Engineer: The surface to cover is a mostly helical face of a Cupriavidus phasin domain-containing protein, where aromatic and aliphatic side chains lie among charged ones. The binder is a 76-residue minibinder.

Target: MPDQTDPAFELARCAEQSALRIWLRWEESRQMLLRLRLKALDEDIKGTRQALARVNDAPDWNAFHGLPAQILAAQVERNAAHARDIGGLYIEMASAFMEHLRESTEAWQDYQQRVMVEGGGYAPFAESAREMFDNVGRLMAVPTPGAKAPARPAGASRS

Starting binder: GLEEMKAAKEKEFAELLKELARLQEEADNSGDKSKKEKYEIYGDIFKVANRIRFTKMAIDGLSDFIDILNYLGLFN

Co-folded model of the target and the binder:
């Protein structure tokens, strides 16, 4: 076993602490994402109850005939606004993931230089990173039907 | 599609946990090995532990993404 005062041990311990801090940020962001989704669902339930009341209270065809389109447009607009908020938080999660990737790669390279003979370019986490960014890109490409084109519907996945 | 990607990552996660357990046993049994050999085992543990965290992040992200698409009714 290496000595606890060993520089390689200290590097590994510091890298593990950094990884756990970033993991905590990831978990907290997921918690916030779930809270946003729950709040959005609560708002949809309230909107649906109000829509049901409007339909029940319509006394004739003149009062009724535009309601289905109005109710659908309101739902689509709520969904679009919610998708934009979630997309922003998801990009913050992707940023934390990229920070973790960089720090882990640097810590691995430092570990190799201090305690291993091997050099060369090694990116042990690239596949997981690629898949995470593909998922974020797909979320940011979610269309906003029924809404006028807001400024910049696509997220900042390329930045 | 996305469910298949998630299932593939869950399989990878399980395989990585098995590899971590193997490496931890190798480290526990490494008393007679050279300092270089011990450090190589510790490096492999470090690498696998970090890959497990990235794999879990990917699984979490896919789960959240699938749930969002189902909520929005935009799942194709």
């Amino acid at each position: 076993m290496p000595d606890q005062t060993d520089p390689a041990f200290e590097l590994a311990r510091c890298a593990e602490q950094s990884a756990l801090r970033i993991w905590l940020r990831w978990e907290e962001s997921r918690q916030m994402l779930l809270r946003l989704r729950l709040k959005a669902l609560d708002e949809d339930i309230k909107g649906t109850r109000q829509a049901l009341a409007r339909v029940n209270d319509a006394p004739d065809w003149n009062a009724f005939h535009g309601l289905p389109a109005q109710i659908l447009a309101a739902q689509v607009e709520r969904n679009a606004a919610h998708a934009r908020d979630i997309g922003g938080l998801y990009i913050e999660m992707a940023s934390a993931f990229m920070e973790h990737l960089r720090e882990s790669t640097e810590a691995w390279q430092d570990y190799q230089q201090r305690v291993m003979v091997e050099g060369g370019g090694y990116a042990p986490f690239a596949e997981s990173a690629r898949e995470m960014f593909d998922n974020v890109g797909r979320l940011m490409a979610v269309p906003t039907p029924g809404a006028k084109a807001p400024a910049r519907p696509a997220g900042a996945s390329r930045s | 599609g996305l469910e298949e990607m998630k299932a593939a990552k869950e399989k990878e996660f399980a395989e990585l946990l098995k590899e971590l357990a193997r490496l931890q046993e190798e480290a526990d049994n490494s008393g007679d090995k050279s300092k270089k050999e011990k450090y190589e085992i510790y490096g492999d543990i470090f690498k696998v532990a970090n890959r497990i965290r990235f794999t879990k992040m990917a699984i979490d992200g896919l789960s959240d993404f699938i749930d969002i698409l189902n909520y929005l009714g935009l799942f194709n």

Analyst: Every structure and outcome here comes from computation, with no assay behind it. The starting binder meets the target through its second helix.

Engineer: Does changing the binder's phenylalanine 54 to tyrosine, lysine 56 to tyrosine and phenylalanine 65 to serine affect binding?

Analyst: Yes, it weakens predicted binding. Lys56 originally rests on target Trp23, Phe65 grazes target Tyr90, and Phe54 has no steady partner. The variant cannot be placed reliably, and no single substitution can be blamed.

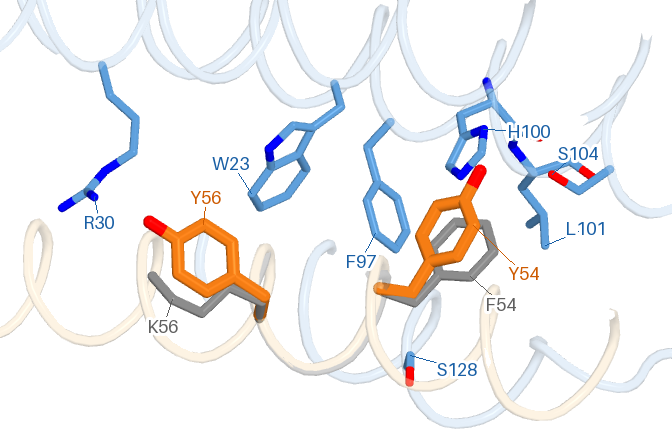
Phenylalanine 54 to tyrosine and lysine 56 to tyrosine, overlaid near target Trp23, Arg30 and Phe97, with old side chains gray, new ones orange and target residues blue. Each close-up shows one of several predicted models, with close polar atoms joined by dashes; the text counts only contacts that most of the models share.

Engineer: What do tyrosine 42 to phenylalanine, arginine 53 to aspartate and leucine 74 to valine do to affinity?

Analyst: They lower predicted affinity, leaving the placement uncertain. Binder Arg53 forms a salt bridge with target Glu16, which aspartate would plausibly repel, though the other substitutions may contribute.

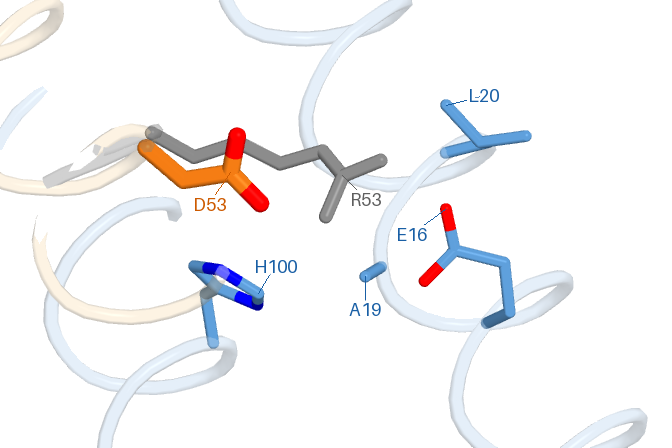
Arginine 53 to aspartate, overlaid near target Glu16 and Ala19.

Engineer: Is aspartate 64 to asparagine an improvement or a regression?

Analyst: A predicted regression, with no dependable structure. Binder Asp64 pairs with target Arg30 and touches Leu33. Asparagine is similar in size but neutral, suggesting that the charge matters.

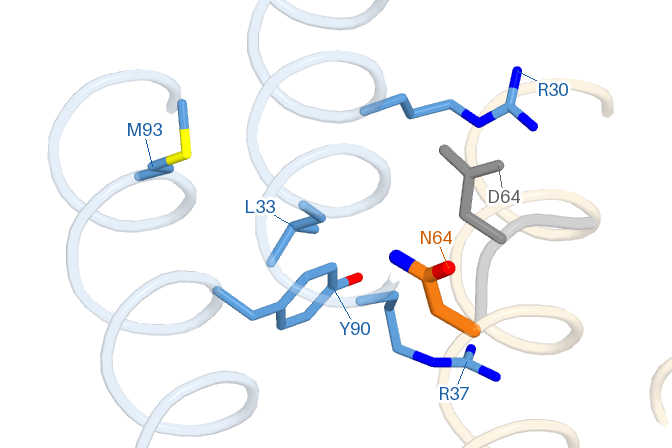
Aspartate 64 to asparagine, near target Arg30 and Leu33.

Engineer: Which binds more strongly, tyrosine 42 to valine or the running best?

Analyst: The running best, by prediction. Binder Tyr42 leans on target Pro2. Valine is shorter and less suited to a helix, and either could matter, but its contacts are unresolved.

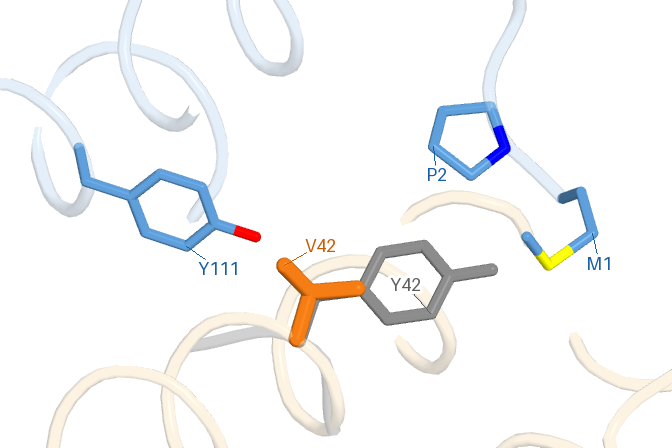
Tyrosine 42 to valine, overlaid near target Pro2 and Tyr111.

Engineer: Is binding preserved with phenylalanine 54 to valine, tyrosine 71 to lysine and leucine 72 to phenylalanine?

Analyst: Yes, predicted binding is essentially preserved. Position 71 loses its hydrogen bond to target Asp44, while Val54 reaches target Pro124 and Phe125, and Phe72 meets target Asn79, His82 and Ile86. Gains may offset losses. The starting design remains the running best.

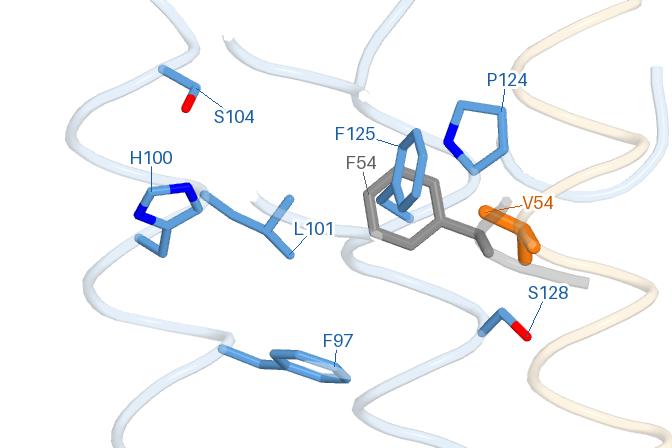
Phenylalanine 54 to valine, near target Pro124 and Phe125.

Engineer: Does phenylalanine 65 to lysine do anything to binding?

Analyst: Yes, it weakens modelled binding, and no clear arrangement emerges. The binder's ring only brushes target Tyr90, so that contact explains little, though a charge may suit these partly hydrophobic surroundings poorly.

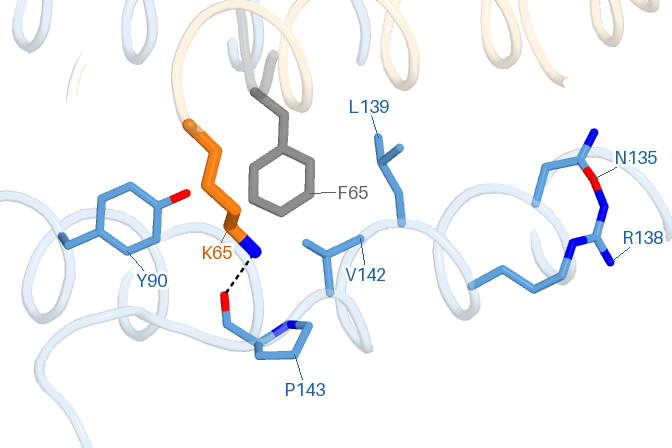
Phenylalanine 65 to lysine, near target Tyr90, Arg138 and Leu139.

Engineer: What does alanine 58 to lysine do to affinity?

Analyst: It lowers computed affinity. Binder Ala58 has no steady partner and the variant's placement is uncertain, so the contacts don't explain this.

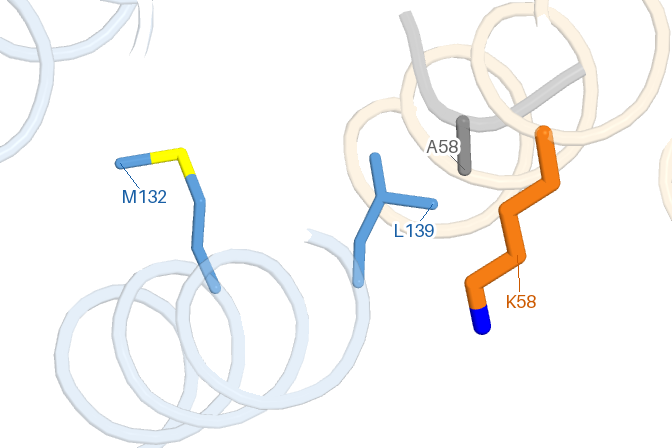
Alanine 58 to lysine, near target Met132 and Leu139.

Engineer: Is aspartate 60 to glutamate an improvement or a regression?

Analyst: A predicted improvement, and the new running best. Binder Glu60 keeps the salt bridge to target Arg30 but no longer lies against Trp26. Its extra reach may permit the accompanying shift, which brings binder Leu2, Met5 and Lys9 to target Leu139, Asn135 and Ser128, respectively. Binder Lys56 also moves away from the like charge of target Arg30.

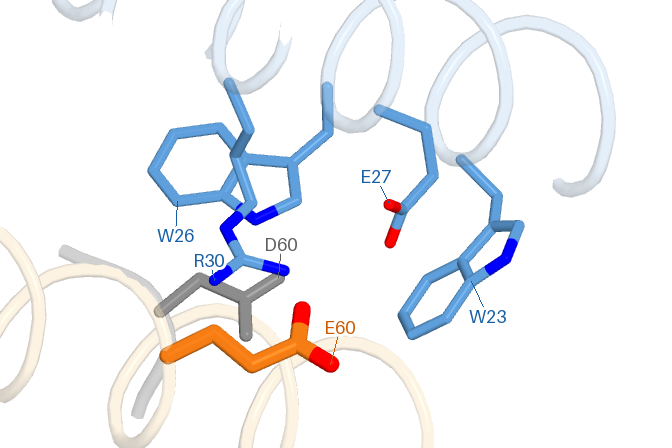
Aspartate 60 to glutamate, near target Trp26 and Arg30.

Engineer: Rank the variant with phenylalanine 46 to leucine, glutamate 60 to aspartate and phenylalanine 65 to leucine against that running best.

Analyst: The running best is predicted to bind more strongly. The variant sits differently: position 46 trades target Ala15, Glu16 and Trp108 for Ala12 and Phe125, and position 65 loses target Val136 and Met140. Undoing Glu60 may contribute, although the salt bridge survives.

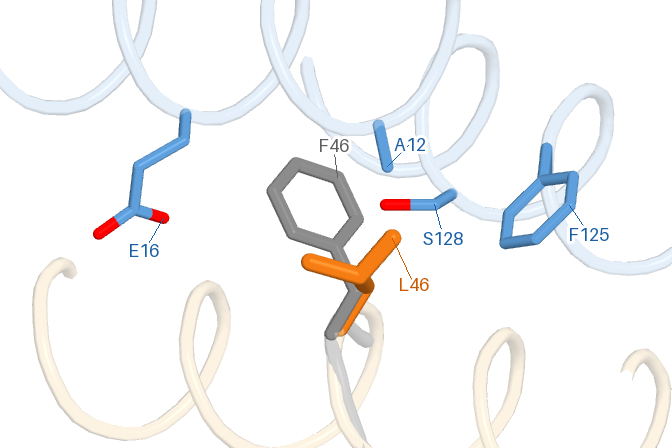
Phenylalanine 46 to leucine, overlaid near target Ala12 and Phe125.

Engineer: Does binding survive glutamate 40 to aspartate, phenylalanine 46 to methionine and arginine 53 to asparagine?

Analyst: Predicted binding is greatly reduced, with no trustworthy placement. The substitutions jeopardize binder Glu40's contact with target Val117, Phe46's packing and Arg53's bridge to target Glu16, and their shares cannot be separated.

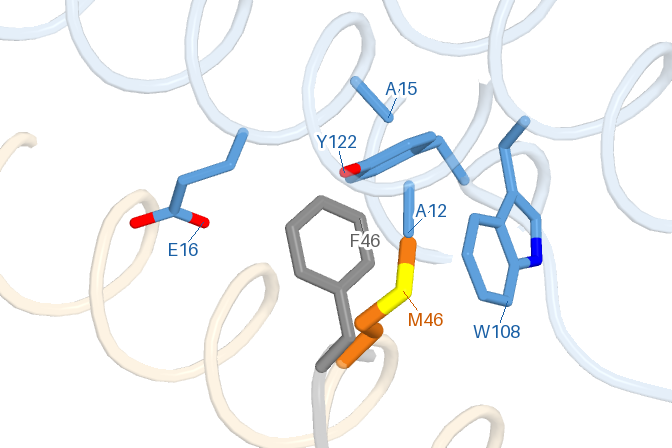
Phenylalanine 46 to methionine, overlaid near target Ala15, Glu16 and Trp108.

Engineer: Does phenylalanine 46 to arginine change binding at all?

Analyst: Yes, it sharply weakens predicted binding. In this design, arginine may be a poor replacement for a ring nestled against target Ala15 and Trp108, despite nearby Glu16. Its own contacts are unresolved.

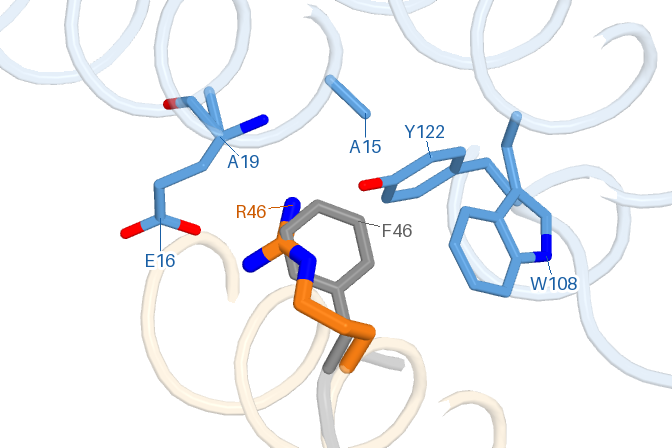
Phenylalanine 46 to arginine, overlaid near target Ala15, Glu16 and Trp108.

Engineer: What does aspartate 67 to phenylalanine do to affinity?

Analyst: It lowers expected affinity. The ring lies against target Arg37, which aspartate only skims, but binder Ile68 loses target Leu33 and Arg37, and binder Lys9 loses its hydrogen bond. The new contact may cost more than it adds.

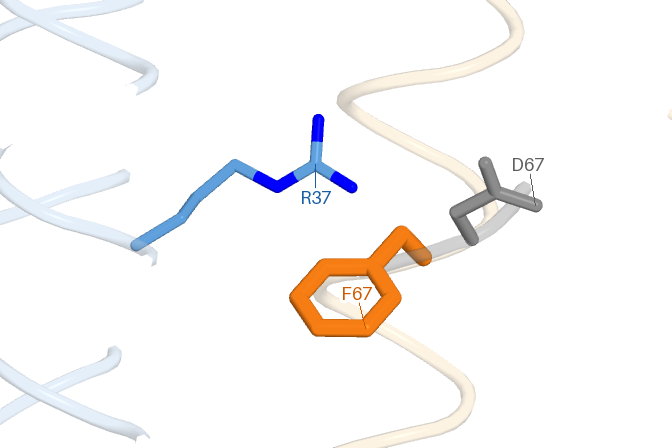
Aspartate 67 to phenylalanine, beside target Arg37.

Engineer: Is phenylalanine 46 to leucine, alone, an improvement or a regression?

Analyst: Neither; it is predicted to perform on par and isn't kept. Leucine, still hydrophobic, finds target Ala12 and Phe125. This suggests that the earlier loss with Leu46 involves the substitutions at 60 or 65.

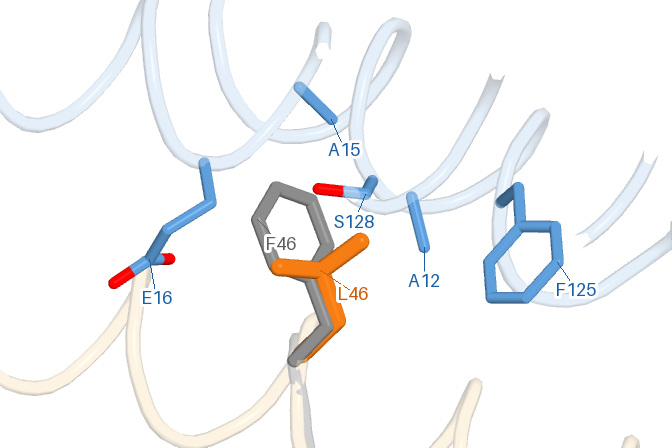
Phenylalanine 46 to leucine, overlaid near target Ala12, Ala15 and Phe125.

Engineer: Which binds more strongly, lysine 36 to glutamate or the running best?

Analyst: The running best, as modelled. Neither side chain steadily touches the target. The binder shifts, losing the contacts of its Leu2, Met5 and Lys9 while gaining others, so the cause is unclear.

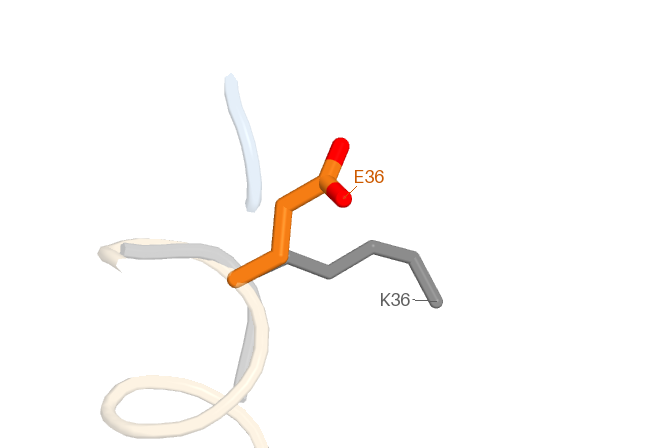
Lysine 36 to glutamate, overlaid, with no target residue close enough to draw.

Engineer: Is binding preserved with leucine 72 to phenylalanine alone?

Analyst: Yes, predicted binding holds about steady. The ring keeps target Ala83 and adds Asn79, His82 and Ile86, but contacts near the binder's N-terminus are lost, perhaps cancelling the gain. The running best stays.

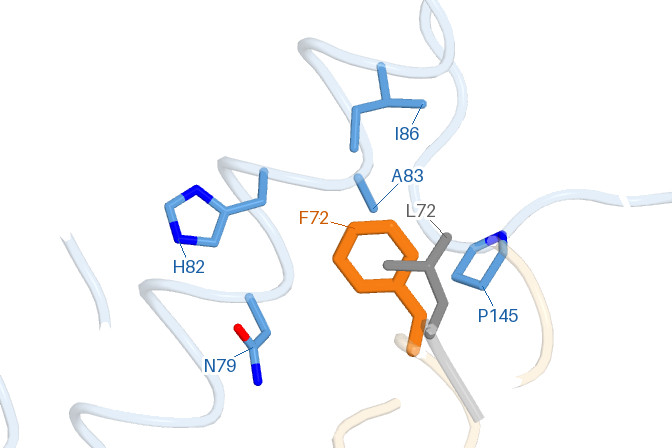
Leucine 72 to phenylalanine, near target Asn79, His82, Ala83 and Ile86.

Engineer: Do phenylalanine 46 to arginine, arginine 53 to methionine and phenylalanine 54 to valine together affect binding?

Analyst: Yes, they greatly strengthen predicted binding, and all three carry forward. Binder Arg46 takes over the salt bridge to target Glu16, while Met53 settles among target Ala19, Ile22, Trp23 and Met132. Position 54 leaves a largely aromatic cluster for target Asn135. As the binder shifts, its Asn50 hydrogen-bonds to the backbone of target Ser128, and its Arg51 pairs with target Glu131.

Arg46 alone fares badly, so context matters. Plausibly, moving the charge two helical turns frees position 53 to fill a hydrophobic patch.

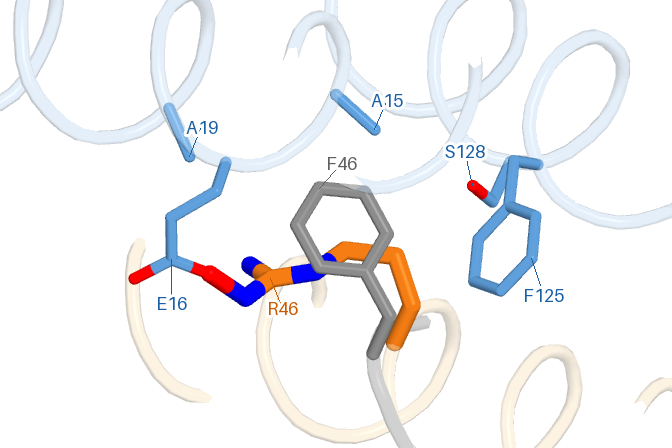
Phenylalanine 46 to arginine, overlaid near target Ala15, Glu16 and Phe125.

Engineer: What do lysine 56 to methionine, tyrosine 71 to proline and leucine 72 to valine do to affinity?

Analyst: They lower predicted affinity steeply, leaving no reliable structure. Proline cannot keep binder Tyr71's hydrogen bond to target Asp44 and may break the helix. The other substitutions could disturb packing against target Trp23, His82 and Ala83.

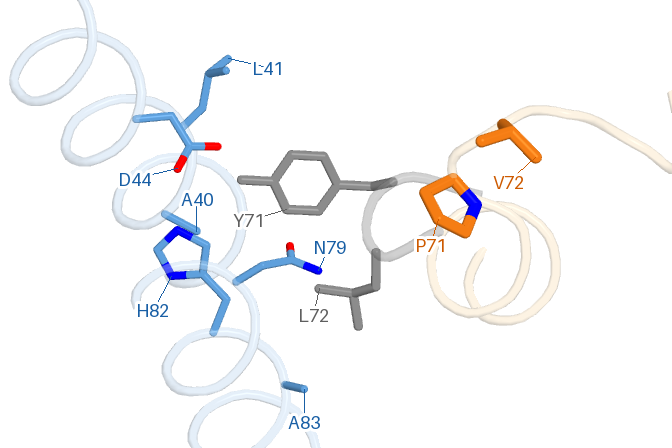
Tyrosine 71 to proline and leucine 72 to valine, overlaid near target Asp44, His82 and Ala83.

Engineer: Are methionine 53 to leucine, valine 54 to asparagine and lysine 56 to tryptophan an improvement or a regression?

Analyst: A large predicted regression. Branched leucine may fit the hydrophobic patch less well than flexible methionine, asparagine is a poor helix former, and tryptophan may crowd target Trp23. Without a credible placement, these remain guesses.

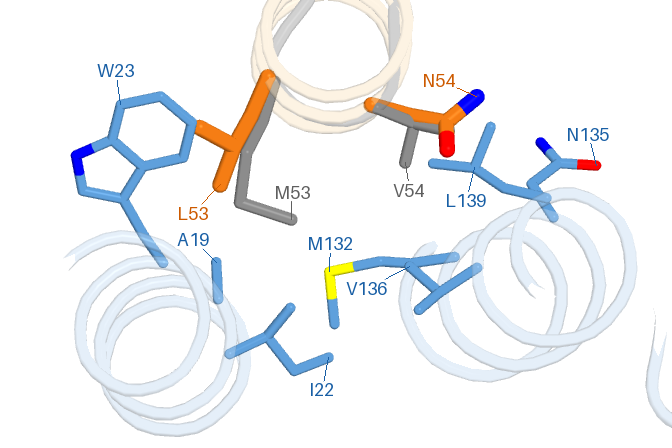
Methionine 53 to leucine and valine 54 to asparagine, overlaid near target Trp23, Met132 and Asn135.

Engineer: Rank the variant with valine 54 to glutamine, alanine 58 to leucine and leucine 72 to phenylalanine against the running best.

Analyst: The running best is predicted to bind far more strongly. Gln54 hydrogen-bonds to the backbone of target Gly121, Leu58 meets target Met132, and Phe72 reaches target Ile86. But binder Arg46 loses packing against target Glu16 and Phe125, and binder Asn50 loses its hydrogen bond. Added bulk may displace the helix.

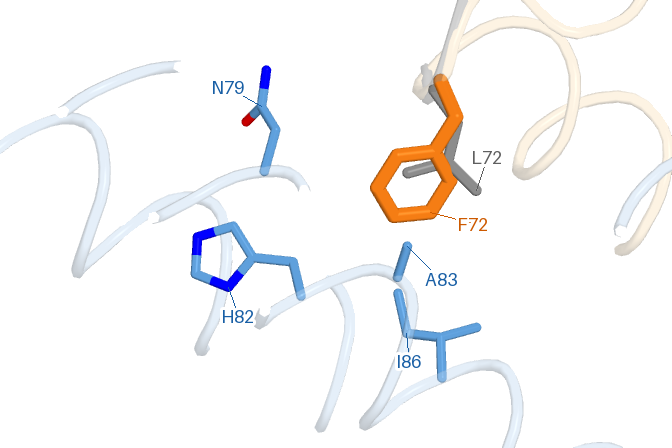
Leucine 72 to phenylalanine, overlaid near target His82, Ala83 and Ile86.

Engineer: Which design is best overall?

Analyst: The one combining phenylalanine 46 to arginine, arginine 53 to methionine, phenylalanine 54 to valine and aspartate 60 to glutamate. Its predicted binding is far stronger than the starting design's, and its interface is confidently modelled.

Final binder: GLEEMKAAKEKEFAELLKELARLQEEADNSGDKSKKEKYEIYGDIRKVANRIMVTKMAIEGLSDFIDILNYLGLFN

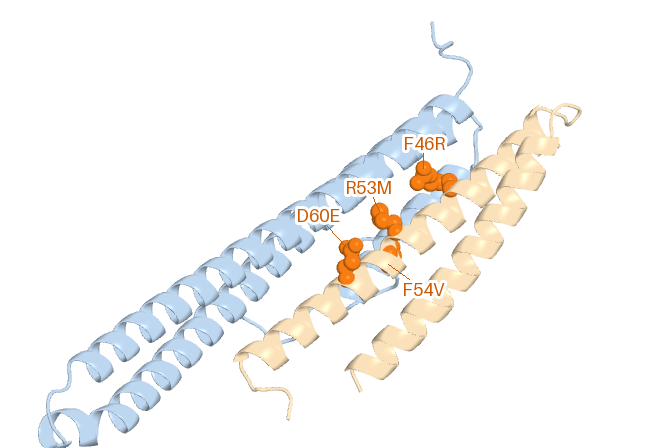
The final complex, with the target pale blue, the binder pale orange and side chains that differ from the start as orange spheres.

Engineer: What does this target want from a binder?

Analyst: The predictions favor a helix with a hydrophobic center flanked by complementary charges. Binder Met53 and Met57 cover the patch around target Ile22 and Trp23. On one side, binder Arg46 and Arg51 pair with target Glu16 and Glu131, with Arg46 favored only alongside Met53 and Val54. On the other, binder Glu60 and Asp64 supply negative charge to target Arg30. Further along, hydrophobic binder Phe65, Ile68 and Leu72 cover target Tyr90, Ile86 and Ala83, and binder Tyr71 hydrogen-bonds to target Asp44.

The predictions disfavor neutralizing binder Asp64, lysine at 58 or 65, valine at 42, glutamate at 36 and phenylalanine at 67. They also caution against adding bulk for a local contact when it costs contacts elsewhere along the helix.